Engineer: The target is an archaeal PRC-barrel domain-containing protein, with this sequence: MTDMRSDELRSRPVILPDGRVLGMVHDAIVDVESTSITHLFVTSPPPQIVEDSIHIAIPWRWVRSIGDVVVLRWFPQTPIPKSR

The starting minibinder is: GPEDDARPFLFDPKAAEVLIPEDPDDPNAVPRRVPVPASVVRAFREAKDPEGFRRFRELLREALREAQQ

This is the structural model for those sequences.
């Protein structure tokens, strides 16, 4: 489980703590030095979750579990703004 | 294992920017905007196979590294 390759996660749905679907994993971002996954990159999330459906990189520490779907332990309660 | 200091970020190819929320728990916090080279946007749009995806994330990671300056 700890040595999961980035391409193994692609296309898995990402589920928020409240059950909403953020989107599908587009890719995993890996730190070259540690070879650890640092983020999951999700393209075109619902605009109700991320303003203007801007692509989002979710920190790995927000992940609760990895299976047929990726479940997050935490996500901001309000839509993530594009700007102020 | 995951990186302890990884922060969320947004990628807006239309504006050619990465946006880094300074406090992801605060919806009123102004995100930091980092312009990215056109090569990052092209790599994203052209990625169709594993090599293309790798090229995109390498270029994106470099843009993030510059955001730490």
């Amino acid at each position: 489980m700890t040595d999961m390759r980035s391409d193994e996660l692609r296309s898995r749905p990402v589920i928020l703590p409240d059950g909403r679907v953020l989107g599908m994993v587009h890719d995993a971002i890996v730190d070259v030095e540690s070879t650890s996954i640092t983020h999951l990159f999700v393209t075109s999330p619902p605009p109700q979750i991320v303003e203007d459906s801007i692509h989002i990189a979710i920190p790995w520490r927000w992940v609760r579990s990895i299976g047929d779907v990726v479940v997050l332990r935490w996500f901001p309660q309000t839509p993530i703004p594009k700007s102020r | 294992g995951p990186e302890d200091d990884a922060r969320p970020f947004l990628f807006d190819p239309k504006a050619a920017e990465v946006l880094i929320p300074e406090d992801p728990d605060d919806p009123n916090a102004v995100p930091r905007r980092v312009p990215v080279p056109a090569s990052v946007v092209r790599a994203f749009r052209e990625a169709k196979d594993p090599e293309g995806f790798r090229r995109f994330r390498e270029l994106l990671r470099e843009a993030l590294r510059e955001a730490q300056q």

Analyst: All structures and binding changes here are computed predictions, not laboratory measurements.

Engineer: Binder F9, in the first strand, packs against target I29, H39 and A57, and forms a backbone hydrogen bond with A57. With F9→R, does the binder hold on any differently?

Analyst: Yes, it is predicted to lose much of its hold, and no reliable binding arrangement emerges. A flexible, charged arginine probably cannot replace a flat ring on this largely nonpolar patch. The starting design remains our reference.

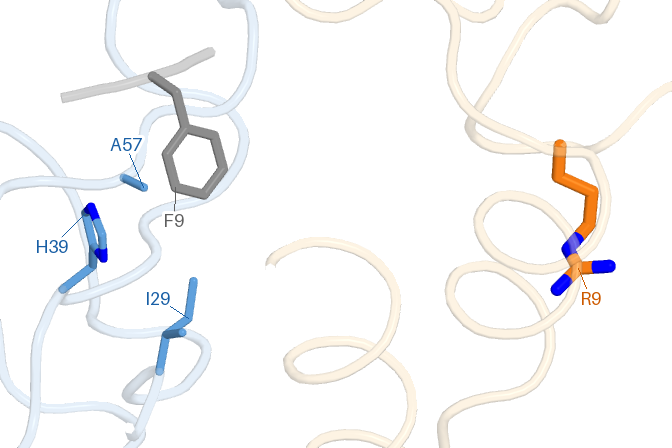
Binder F9→R beside target I29, H39 and A57, with the old side chain gray, the new one orange and target residues blue. In every panel, a dashed line is a polar contact in that particular model; the text counts only contacts that most of the models share.

Engineer: G1, at the binder's tip, has no lasting contact with the target. Does G1→H weaken binding?

Analyst: No, predicted binding looks unaffected. Histidine finds no steady partner either, and binder R33 loses its hydrogen bond to the target's K82 backbone at no evident cost. We keep glycine.

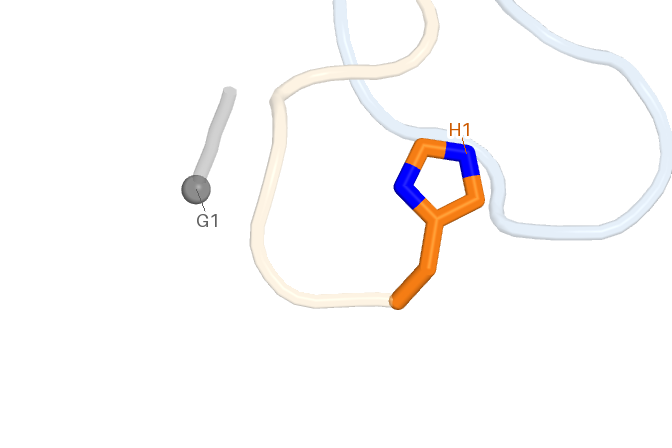
Binder G1→H, with no target residue near enough to draw.

Engineer: E3, in the binder's first helix, hydrogen-bonds to target S34 but sits near the like-charged target D31. Should I prioritize E3→D?

Analyst: No particular reason; predicted binding is about the same. The shorter aspartate only grazes target R61, and binder D25 leaves target W74. Losing a hydrogen bond may offset escaping a repulsion. The reference stands.

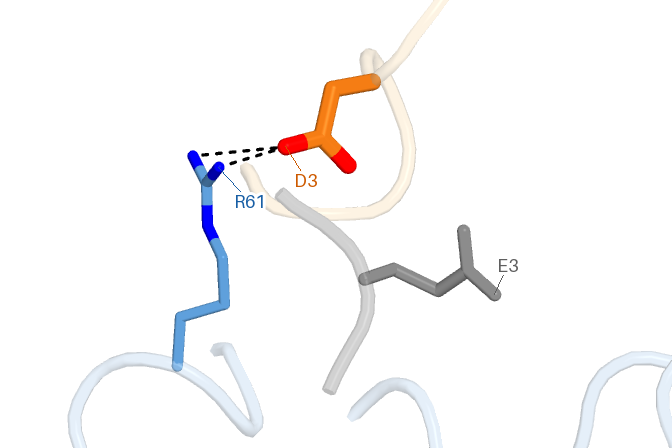
Binder E3→D near target R61.

Engineer: Binder D12, in the first strand, forms a salt bridge with target K82. Binder F44, in the second helix, rests on target F41, T43 and H55. Is binding diminished with D12→V plus F44→I?

Analyst: Yes, sharply in the prediction, which cannot place the binder with confidence. One edit removes a charge and the other a broad ring. Either could be responsible, and neither is kept.

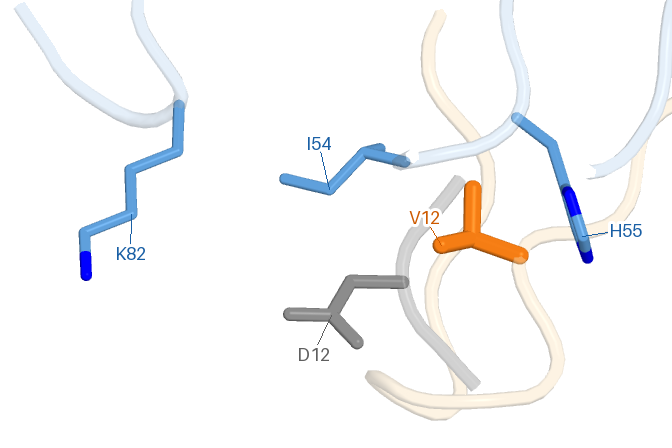
Binder D12→V with target I54, H55 and K82.

Engineer: Binder L10, on that strand, touches target I56 and I80, while binder F53, in the third helix, touches target R10 and H26. Do L10→V and F53→L together change the hold?

Analyst: Yes, the modelled hold is far weaker, with no dependable docking. Both side chains stay hydrophobic but shrink, which may leave gaps. Their effects cannot be separated, and we drop both.

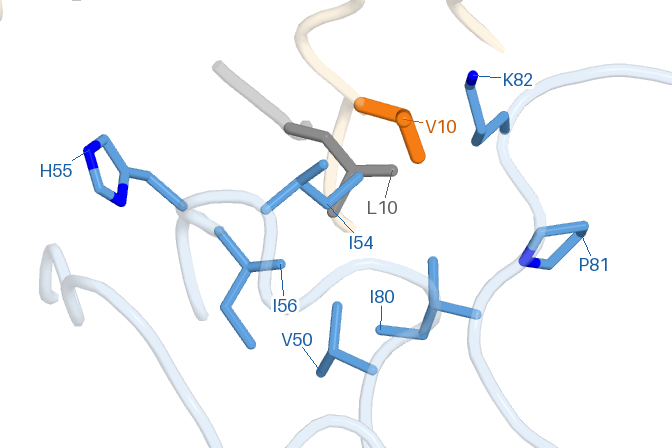
Binder L10→V among target residues including I54, I56 and I80.

Engineer: Binder F11 lies against target F41 and H55 and pairs its backbone with H55. Does F11→H weaken binding?

Analyst: Yes, predicted binding falls steeply, and the complex becomes uncertain. Histidine is aromatic but smaller and more polar, so it probably covers those target rings poorly. F11 stays.

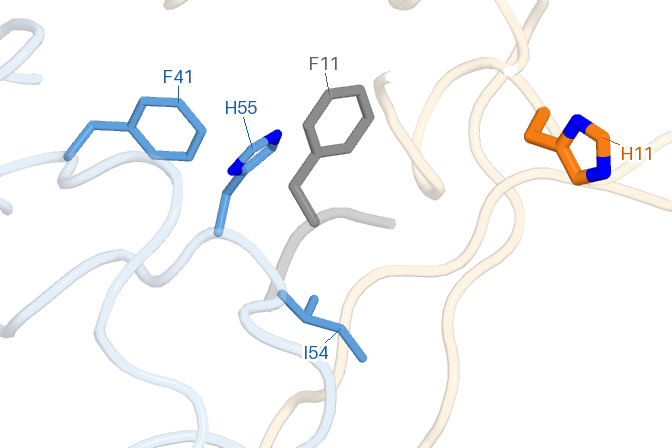
Binder F11→H beside target F41, I54 and H55.

Engineer: Take binder F9 again, on target I29, H39 and A57, along with binder L19, which touches target K82 from the second strand. Should I prioritize F9→Y with L19→R?

Analyst: Yes, prioritize it; predicted binding rises. Y9 keeps H39 and A57, backbone bond included, though not I29. R19 just brushes target I54. Binder D5, A6 and L10 gain packing on target T38, R61 and I54, respectively. Meanwhile, A6 loses its hydrogen bond to that arginine, and binder D12 and R33 lose their polar links to target K82.

Keeping a ring at position 9 while the interface resettles may explain the gain, but neither edit can claim it alone. This mutant becomes the reference.

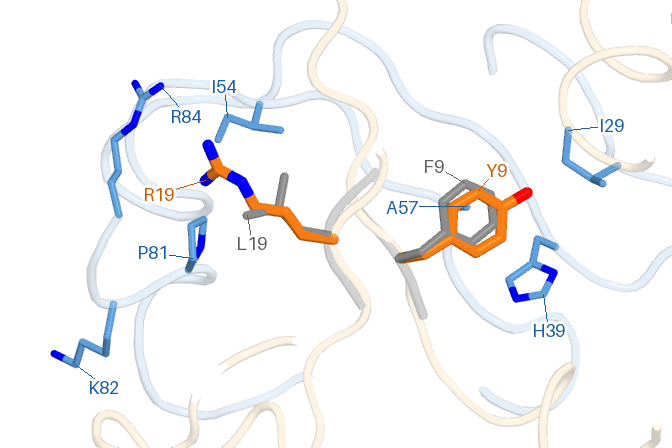
Binder F9→Y and L19→R with target residues including I29, H39, I54, A57 and K82.

Engineer: In this reference, binder loop residue P24 touches target P76. Binder R57, in the third helix, hydrogen-bonds to target S6, forms a salt bridge with target D27 and packs on target I29. Is binding diminished with P24→R plus R57→Y?

Analyst: Yes, it is predicted to be greatly diminished, with no convincing placement. Removing proline may loosen the loop, and tyrosine cannot make the salt bridge, but the pair does not tell us which matters. Neither carries forward.

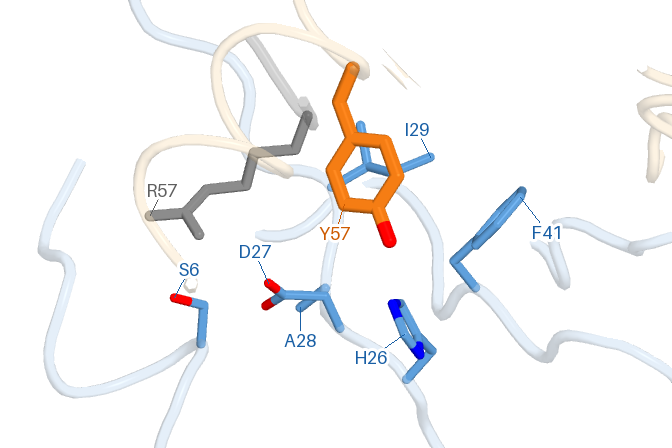
Binder R57→Y near target residues including S6, D27, I29 and F41.

Engineer: Binder F11 still sits on target F41 and H55. If we swap in F11→Q, is the hold any different?

Analyst: Yes, the computed hold largely goes, leaving no settled complex. Glutamine can offer the same backbone bond, so the likely loss is the large nonpolar ring. The reference is unchanged.

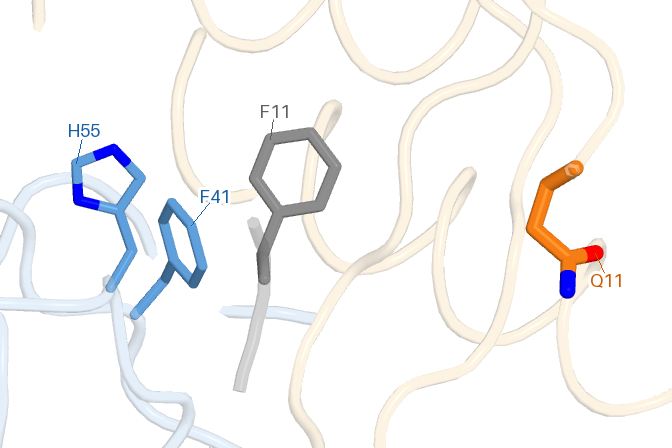
Binder F11→Q beside target F41 and H55.

Engineer: At that same contact with target F41 and H55, does binder F11→L weaken binding?

Analyst: Yes, heavily, according to a prediction that again finds no trustworthy fit. Hydrophobicity alone seems insufficient. Taken with histidine and glutamine, this suggests the site needs phenylalanine's size and flat, nonpolar face, so we retain it.

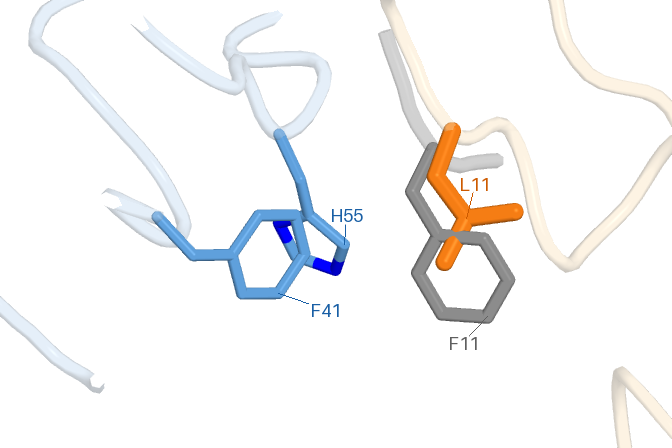
Binder F11→L against target F41 and H55.

Engineer: Binder D12 now packs on target I54, and binder P24 on target P76. Should I prioritize D12→K with P24→K?

Analyst: No, deprioritize it; predicted binding plunges and the binder's position is unresolved. Charge reversal near target K82 could hurt, as could losing the loop's rigid proline. Neither is isolated, and both are discarded.

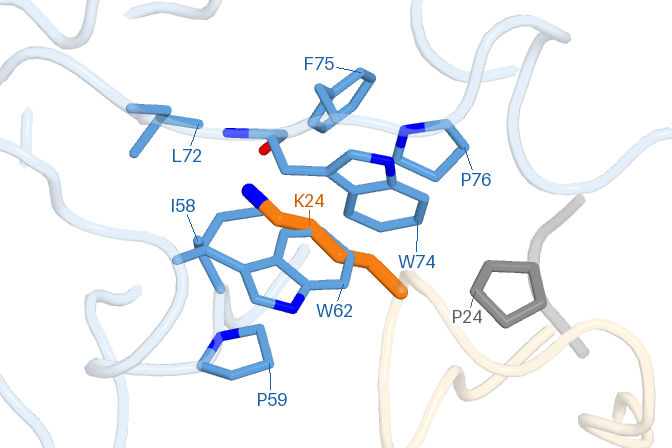
Binder P24→K near target residues including W62, W74 and P76.

Engineer: Binder R57 still contacts target S6, D27 and I29. Is binding diminished with R57→W alone?

Analyst: No; it is predicted to be enhanced. Tryptophan gives up the hydrogen bond and salt bridge and packs on target I29, F41 and A57. Its broad ring probably suits that hydrophobic patch better than a charge does.

Elsewhere, binder R19 gains a salt bridge with target D52 and contact with target P81, and binder P21 reaches target I80. Some packing goes: binder Y9, F53 and F56 lose it with target A57, R10 and H26, respectively. This is the new reference. Since the salt bridge at 57 is dispensable, P24→R looks more suspect in the earlier pair, though tyrosine may simply fit differently.

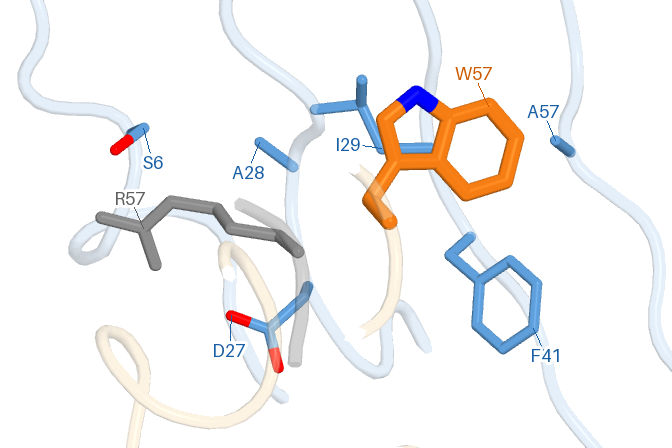
Binder R57→W with target residues including D27, I29, F41 and A57.

Engineer: Binder D12 remains against target I54. Does D12→P alter the hold?

Analyst: Yes, the predicted hold drops drastically, with no clear bound arrangement. Proline lacks a backbone NH and may distort the strand beside binder F11. Valine and lysine also appeared in much weaker mutants, so aspartate itself may matter, although both came with other edits. D12 stays.

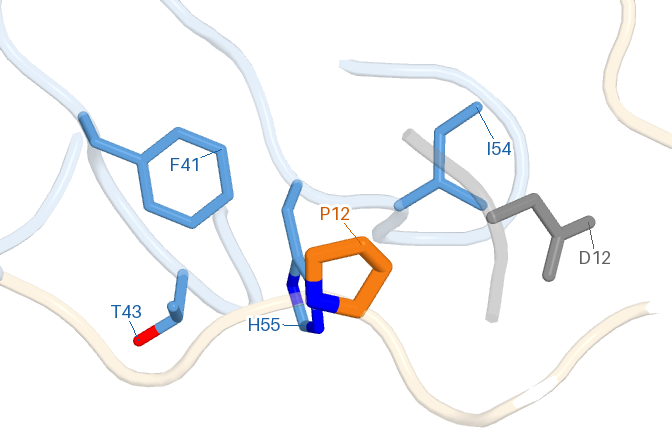
Binder D12→P near target F41, T43, I54 and H55.

Engineer: A29, in a binder loop, makes only glancing contact with target K82. Does A29→Y weaken binding?

Analyst: Yes, predicted binding is weaker. Tyrosine finds no stable contact. Binder L10 and R19 lose target P81, R19 loses its salt bridge to target D52, and binder D5 approaches the like-charged target D31. The added bulk may shift the binder indirectly, so we keep alanine.

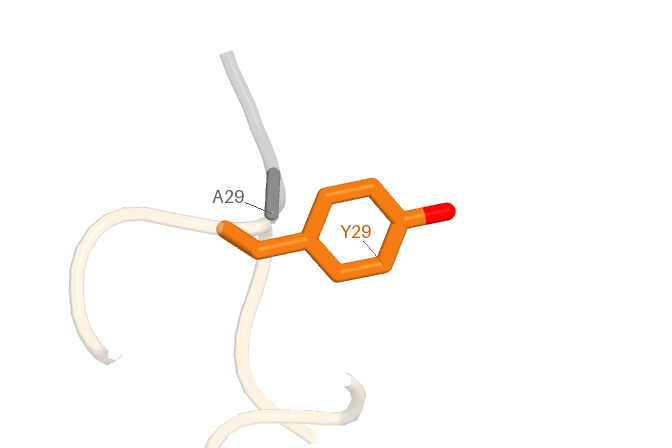
Binder A29→Y, with no target residue within drawing range.

Engineer: Binder P8, just before the first strand, nestles against target P59 and W62. Should I prioritize P8→Q?

Analyst: No, deprioritize it; computed binding falls a long way, and no credible complex forms. Proline probably supplies both a compact nonpolar surface and a fixed entry into the strand, which glutamine lacks. The reference stands.

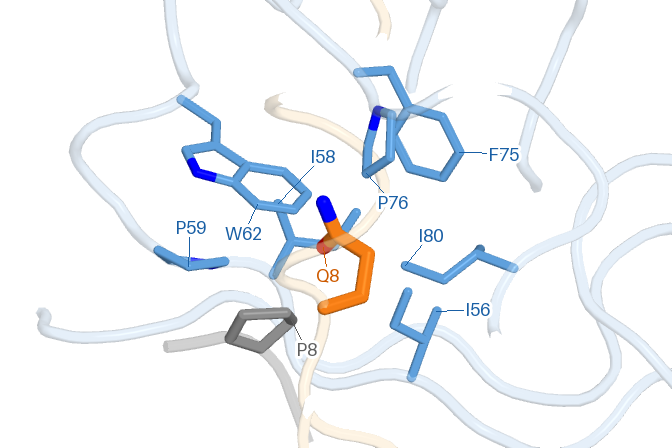
Binder P8→Q among target residues including I56, P59 and W62.

Engineer: Binder Y9 packs on target H39 and pairs its backbone with target A57. Is binding diminished with Y9→Q?

Analyst: Yes, greatly, in the prediction. The backbone bond survives, but the H39 packing goes. Binder R19, P21 and F56 lose contacts with target D52, I80 and F41, respectively, while binder P8 and P50 gain target I56 and R10. As with arginine, the missing ring is the likely cause, so Y9 stays.

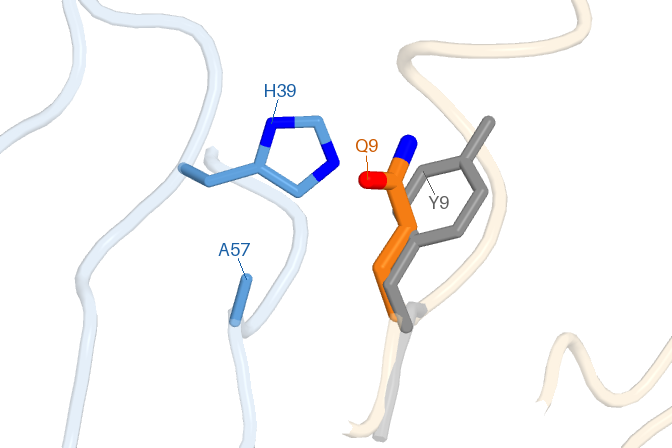
Binder Y9→Q beside target H39 and A57.

Engineer: Which design comes out best overall?

Analyst: The one carrying F9→Y, L19→R and R57→W. It has a confidently modelled interface and is predicted to bind far better than the start: GPEDDARPYLFDPKAAEVRIPEDPDDPNAVPRRVPVPASVVRAFREAKDPEGFRRFWELLREALREAQQ

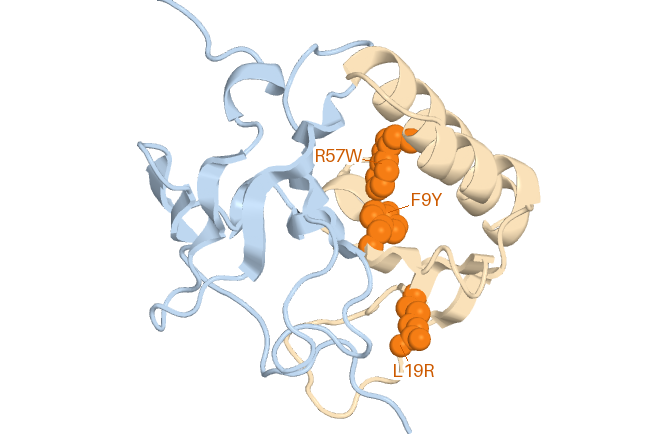
The final complex, with the target pale blue, the binder pale orange and side chains that differ from the start as orange spheres.

Engineer: What does this target want from a binder?

Analyst: The predictions favor a strand whose positions 9 and 11 pair with the backbone of target A57 and H55. Position 9 needs a ring, tyrosine or phenylalanine, against target H39, and position 11 needs phenylalanine against target F41 and H55. They also favor proline at 8 against target P59 and W62, aspartate at 12, and tryptophan at 57 over target I29, F41 and A57.

Binder L10, P24, F44 and F53 provide further packing, and binder R19 forms salt bridges with target E51 and D52. These look worth keeping, though each was changed only alongside another edit. The predictions argue against replacing the rings at 9 and 11 with flexible polar side chains, shrinking 11, putting proline at 12 or adding a bulky ring at 29. The edits at 1 and 3 offer no predicted gain.